A tryptophan on a loop is the landmark of this site, which also takes in methionines and histidines from nearby helices and loops. The target is a hemerythrin-like domain-containing protein from Rubricoccus marinus, and the binder is a nanobody, numbered sequentially rather than by an antibody scheme. Every structure and outcome here is a model's prediction, not a laboratory measurement.

Target sequence: MRGGMGEDMDTIHALLADHQAIERRVVDRSDGVETWTESDDPEVAARIREHVRQMDARLEDGRPIRRWDPLFAEIFEHADAITMEIEDTERGVRVVETSNDPYVVRLIQQHAHRAVSEFVDRGMDRAHEPTPLPEGY

Starting nanobody: DVQLQESGGGLVQAGGSLRLSCAASGSISSFDVTGWWRQAPGKEREFVARISRTGVAYLADSVKGRFTISIDSAENTLALQMNRLKPEDTAVYYCFAEDDDLYWGQGTQVTVSS

In silico complex, binder last:
Amino acid sequence: MRGGMGEDMDTIHALLADHQAIERRVVDRSDGVETWTESDDPEVAARIREHVRQMDARLEDGRPIRRWDPLFAEIFEHADAITMEIEDTERGVRVVETSNDPYVVRLIQQHAHRAVSEFVDRGMDRAHEPTPLPEGY
Amino acid sequence: DVQLQESGGGLVQAGGSLRLSCAASGSISSFDVTGWWRQAPGKEREFVARISRTGVAYLADSVKGRFTISIDSAENTLALQMNRLKPEDTAVYYCFAEDDDLYWGQGTQVTVSS
């Protein structure tokens, strides 16, 4: 299967380039994670909302990104066990990701902390680095 | 399986230019992202540049204004034009291509003498 759509990757690249304009908060839940990803720049905020919906669609459709990344590969293998609820905020998006499977909860939390938060912190320099699976997974 | 072949590396004096090319066994434009990274001896690999299927390019701060990345669909190659080279640019340069999977070339040596 060929890779994903060019538009999804363009959105990802733009966000990685503008990573310093992104503010993020992560709150662990017993069944998953709650996150806010926001920006004072309205164009960045719009791209964040677009990106989250692009990723939700890929998860629903079983169309992976970053299959070479161990964490992303494992997440997409368990896509049917993940529920994503998306709510726009004034400055971006609030996302709740949950699962009834405690091993999948660990994947969700690892993704939030060790992938997305690191992308926001480091931008393009982080983009080509793999993300380890959770300890003891 | 996708195969990537870099060419164009070599020895150049500081201030000079080199153009690296990467040929793919399949269509280069079919990947979501293609690009270049480099690794100097004793250092971790470093992002250089990437370009999406639709032509949106991003370059590392250390090379902005000096390097240009492009896809030549007619020649089915990814190119990295490197201008105003510095000794710090000395490294093995690797082409990569990404779709569902990530593919790497074998690397080509670039040496910039002072």

The tryptophan is target W68, and at the start CDR3 meets it: E98 hydrogen-bonds to it and L102 rests against it, while D100 and D101 engage target R67. In CDR1, S30, D32 and V33 lie along target R2, G3, M9 and H13. In CDR2, R50 and Y58 cover target H13 and M124, and S52 and T54 hydrogen-bond to target D10. Framework F47 sits against target M124 and H128.

## Trial 1: V33Q/D101W

V33Q in CDR1 and D101W in CDR3 are together predicted to be harmful. V33 lies against target M9 and H13, and D101 forms a salt bridge with target R67. The variant cannot be placed reliably, so the cause could be a polar amide in a greasy contact, the missing charge, or both. The starting design stays.

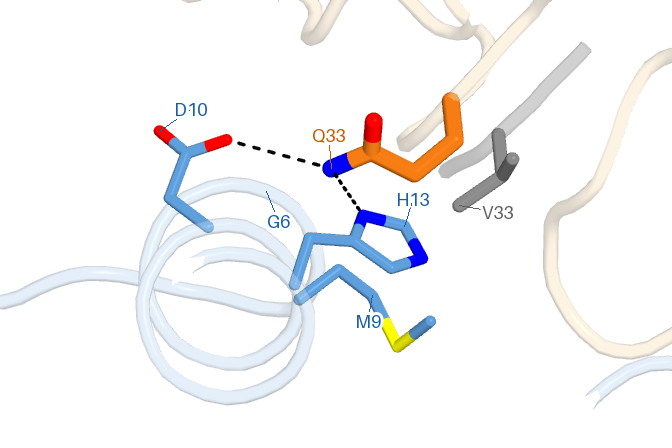
V33Q beside target G6, M9, D10 and H13, with the old side chain gray, the new one orange and target residues blue. Dashes in these pictures mark polar contacts in a single prediction; the discussion ignores those that don't recur across predictions.

## Trial 2: D32L/R53I

With D32L in CDR1 and R53I in CDR2, computed binding goes down. D32 rests on target G3 and M9, whereas R53 only grazes target G3 through G6. Both mutations trade a charge for a hydrocarbon, but there is no dependable structure to show which is at fault. Neither is kept.

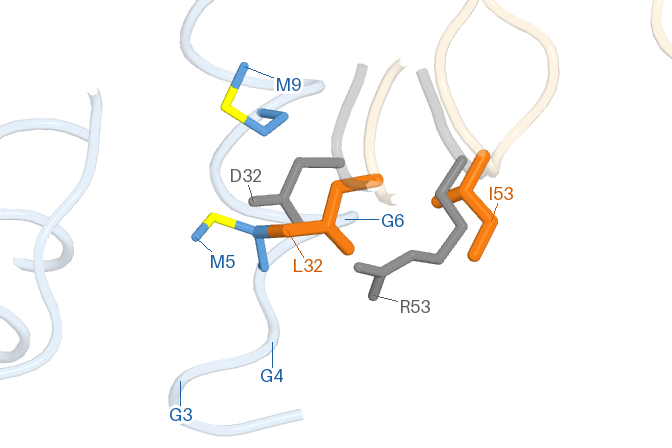
D32L and R53I near target G3, G4, M5, G6 and M9.

## Trial 3: R50Q/D99N

R50Q in CDR2 with D99N in CDR3 is predicted to stabilize the complex greatly. Q50 does what the arginine did, hydrogen-bonding to target H13 and lying against H13 and M124. D99 only brushes target R2 and G3, and N99 has no consistent partner.

The gains appear elsewhere: framework W37 now meets target D125, and both W37 and binder E98 hydrogen-bond to target H128. Perhaps a shorter, neutral residue at 50 lets this face settle closer, though losing the charge at 99 could matter too. Both mutations are carried forward.

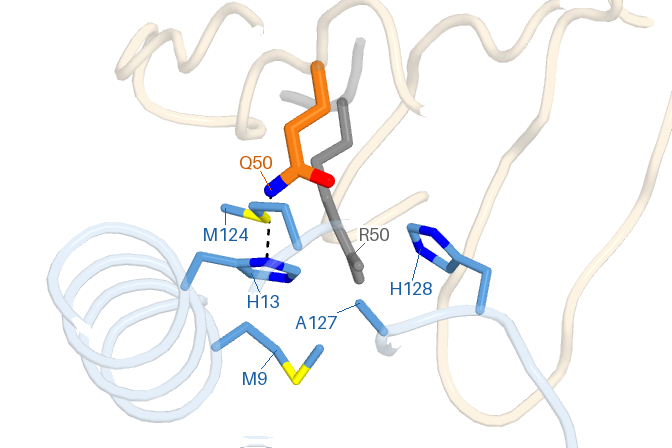
R50Q among target M9, H13, M124, A127 and H128.

## Trial 4: D100N

D100N, alone in CDR3, is predicted to be helpful. The aspartate leans on target R67 and pairs with it backbone to backbone. Asparagine keeps this, extends the pairing to target W68, hydrogen-bonds to the backbone of target P64 and R66, and touches target M5 and I65. The likely reason is that an amide can donate hydrogen bonds to loop carbonyls, which a carboxylate would repel. This becomes the best design so far.

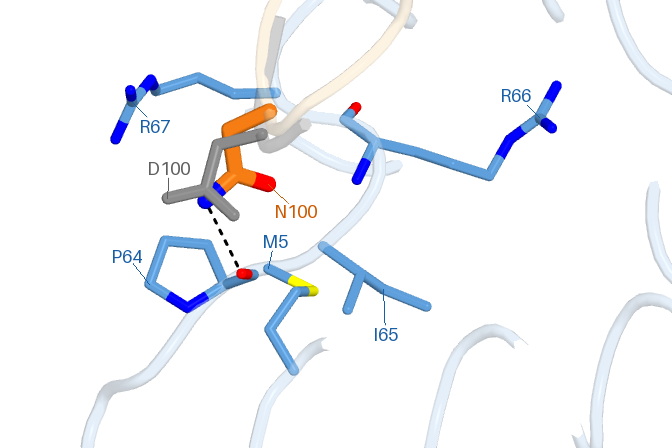
D100N with target M5, P64, I65, R66 and R67.

## Trial 5: Q50F/E98T

The variant carrying Q50F in CDR2 and E98T in CDR3 is expected to be a much weaker binder. Q50 hydrogen-bonds to target H13, and E98 to target W68 and H128. The new arrangement is uncertain, but a phenyl ring cannot replace the amide's hydrogen bond, and threonine is probably too short to reach the glutamate's partners. The pair is dropped.

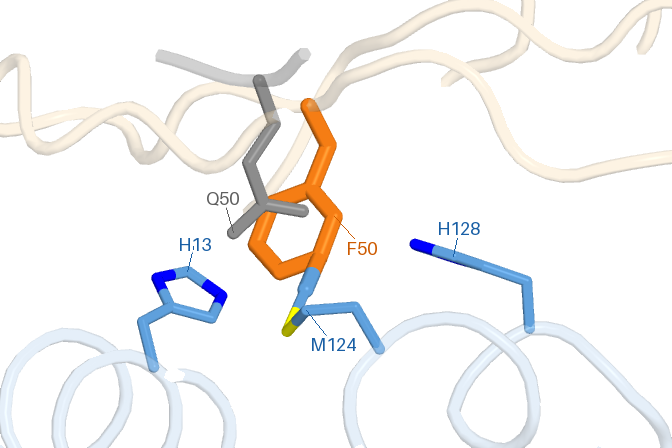
Q50F facing target H13, M124 and H128.

## Trial 6: S52G/L102N

Combining S52G in CDR2 with L102N in CDR3 sends computed binding sharply down. By now S52 only skims target D10, while L102 lies against target W68 and H128. No trustworthy pose emerges. Asparagine may be a poor substitute for leucine against those rings, and glycine may loosen CDR2. Both original residues stay.

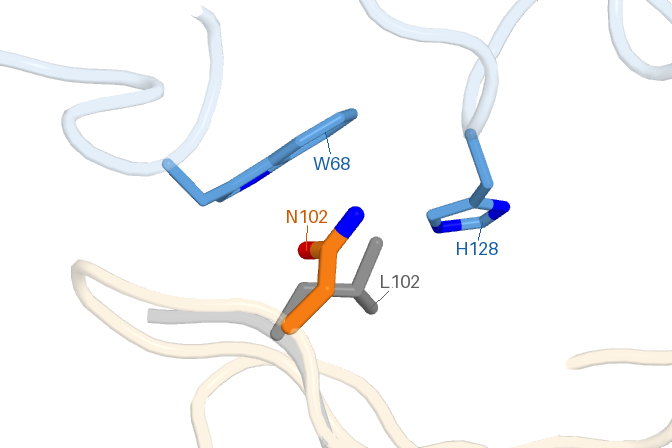
L102N, laid onto the earlier design's pose, beside target W68 and H128.

## Trial 7: T54D/F96Y

T54D in CDR2 and F96Y in CDR3 are predicted to destabilize the complex severely. T54 sits at the edge of contact with target D10, and F96 rests on target H128. Repulsion between the new aspartate and target D10 is plausible, but the variant's placement is unresolved and this trial cannot separate the mutations. The best design so far is unchanged.

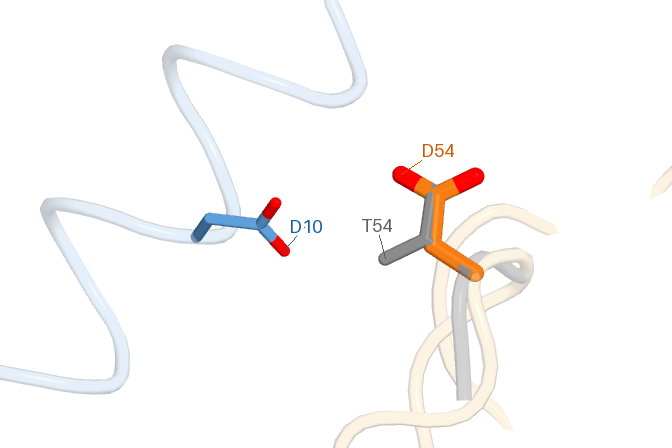
T54D near target D10, overlaid on the earlier design's pose.

## Trial 8: S52T/Y58R

The CDR2 pair S52T/Y58R is predicted to be very harmful. T52, like the serine, hardly reaches target D10. Y58 spreads across target H13, A14, A17 and M124 and hydrogen-bonds to the A14 backbone, whereas R58 retains only the A17 contact. Over in CDR3, N100 loses its contact with target I65 and its bond to the R66 backbone. Losing the flat ring seems the likelier cause, although the threonine may contribute. Neither is adopted.

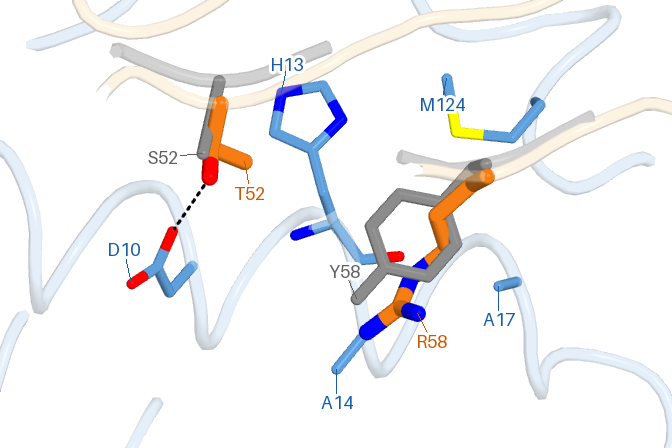
Y58R and S52T with target D10, H13, A14, A17 and M124.

## Trial 9: E98R

With E98R alone in CDR3, computed binding goes down steeply. The glutamate hydrogen-bonds to target W68 and H128, whose ring NH groups suit an acceptor. Arginine is a longer, oppositely charged donor, so it probably cannot serve either ring, though the model offers no firm structure to confirm this. E98 stays.

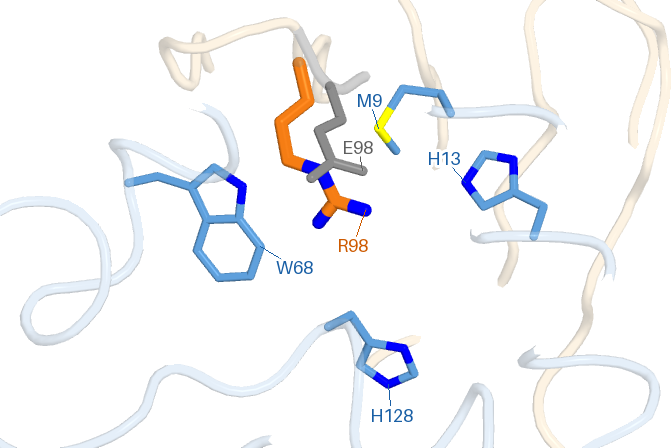
E98R amid target M9, H13, W68 and H128.

## Trial 10: Y58F

Y58F, which removes a hydroxyl from CDR2, is expected to give a weaker binder. The ring still covers target H13, A17 and M124, but both the contact with target A14 and the hydrogen bond to its backbone disappear. This suggests that the hydroxyl adds something beyond the ring's packing, and the tyrosine is retained.

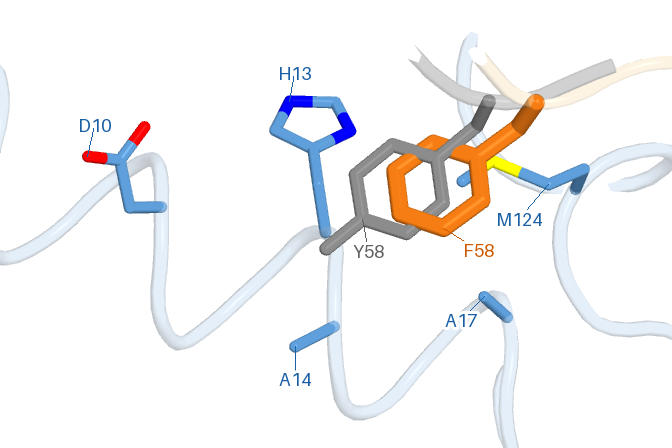
Y58F alongside target D10, H13, A14, A17 and M124.

## Trial 11: S52W/D101S

Pairing S52W in CDR2 with D101S in CDR3 is predicted to be strongly destabilizing. S52 makes only glancing contact with target D10, yet that need not mean there is room for an indole. Serine at 101, meanwhile, cannot keep the salt bridge to target R67. With the binding mode undetermined, either explanation is possible, and the variant is set aside.

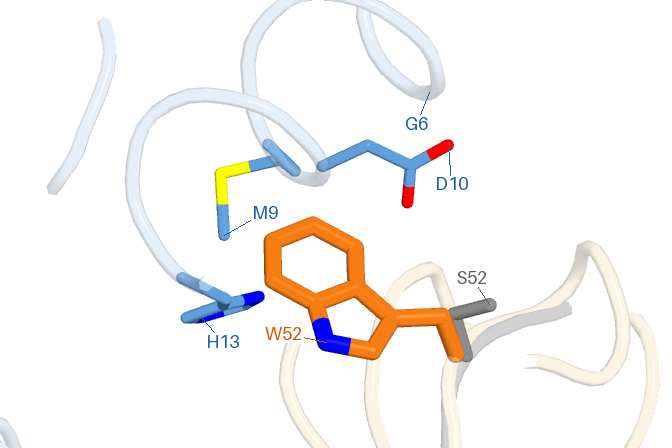
S52W, placed on the earlier design's pose, with target G6, M9, D10 and H13.

## Trial 12: D32L/F96Y

When D32L in CDR1 is joined by F96Y in CDR3, computed binding goes up. D32 at this stage lies against target M5 and M9, and leucine keeps both while adding target G6. Y96 rests on target H128 just as the phenylalanine does. Fuller coverage of the helix may explain the gain, though neither mutation is isolated.

Each appeared earlier in a losing pair, which casts suspicion on R53I and T54D, with the caveat that trial 2 used a different background. Both mutations go forward.

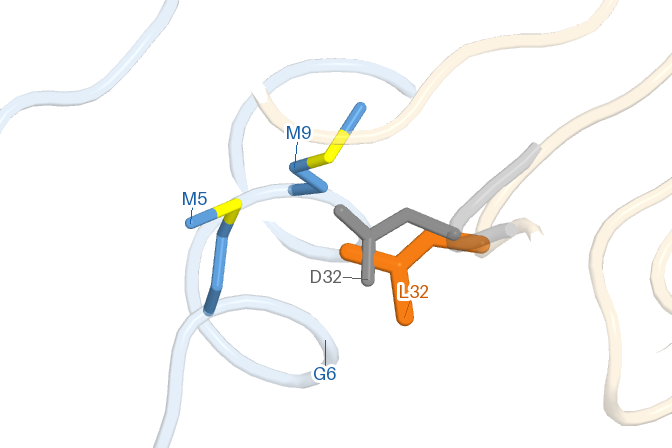
D32L next to target M5, G6 and M9.

## Trial 13: L32E/Y96F

L32E in CDR1, with the reversion Y96F in CDR3, is predicted to be helpful. E32 touches the same target M5, G6 and M9, and F96 remains on target H128, so the contacts do not explain the improvement.

This new best design so far differs from that of trial 4 only by D32E, so glutamate is favored over aspartate. Leucine and glutamate both reach target G6, hinting that reach matters more here than hydrophobicity.

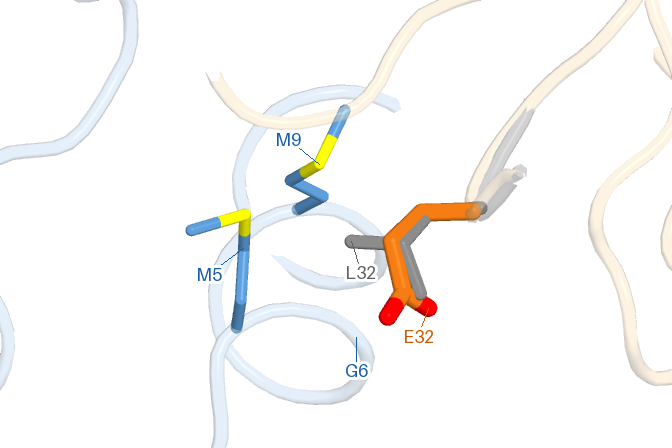
L32E next to target M5, G6 and M9.

## Trial 14: S52P

S52P, alone in CDR2, is expected to make a far weaker binder. The serine has little contact with target D10, and the variant has no well-defined position on the target. Because proline removes a backbone NH and restricts the chain, I suspect a distortion of CDR2 itself. The serine stays.

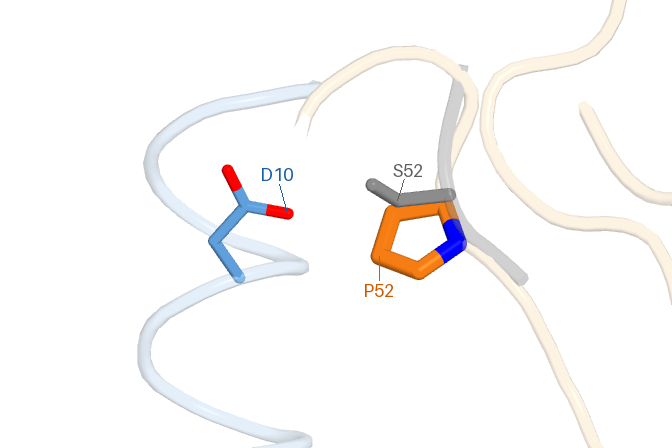
S52P near target D10, superimposed on the earlier design's pose.

## Trial 15: S52R/Y58L

S52R and Y58L, both in CDR2, are predicted to destabilize the complex greatly. S52 still only brushes target D10, and Y58 covers target H13, A14, A17 and M124, now without its hydrogen bond. Arginine might in principle pair with target D10, but the model settles on no clear complex. Crowding at 52 or loss of the ring at 58 could be responsible, and neither mutation is kept.

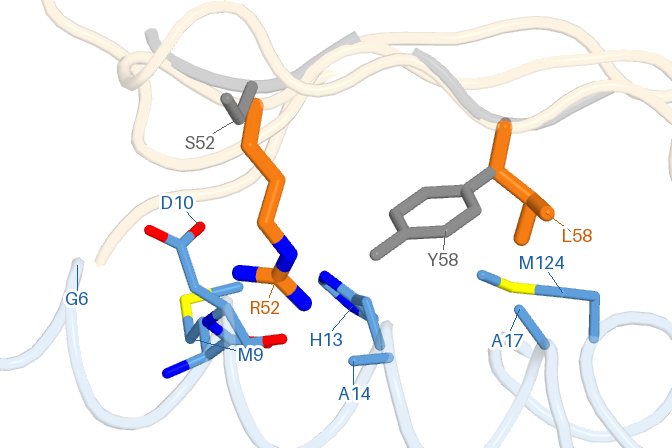
Y58L and S52R, laid onto the earlier design's pose, with target residues including D10, H13, A14, A17 and M124.

## What this target wants

The best design overall comes from trial 13. It carries D32E/R50Q/D99N/D100N, has a confidently modelled interface, and is expected to be a much stronger binder than the start.

Final nanobody: DVQLQESGGGLVQAGGSLRLSCAASGSISSFEVTGWWRQAPGKEREFVAQISRTGVAYLADSVKGRFTISIDSAENTLALQMNRLKPEDTAVYYCFAENNDLYWGQGTQVTVSS

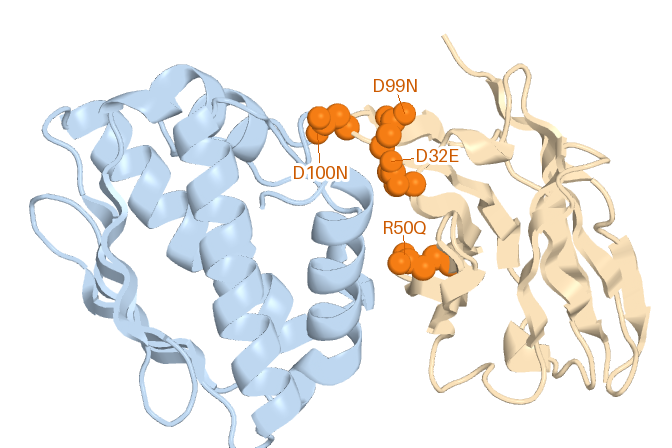
The final complex, with the target pale blue, the binder pale orange and side chains that differ from the start as orange spheres.

The predictions favor well-matched hydrogen bonding in CDR3: asparagine at 100 for the target backbone from P64 to W68, and glutamate at 98 for target W68 and H128. Binder W37, F96, L102 and W104 surround target H128 with aromatic and aliphatic surface, while binder F47 covers target M124 and D125.

Along the target's M5 to A17 stretch, they favor glutamate at binder position 32 and tyrosine at 58, hydroxyl included. Valine at 33, glutamine at 50, asparagine at 99 and leucine at 102 also belong to the preferred design, though their support comes only from paired mutations.

The clearest things to avoid are arginine at 98, phenylalanine at 58 and proline at 52. Every variant replacing binder S52 is predicted to fare much worse, although only proline is tested alone, so a residue with little target contact is not necessarily free to change. More tentatively, the predictions discourage placing an acid at 54, near target D10, or removing the acid at 101.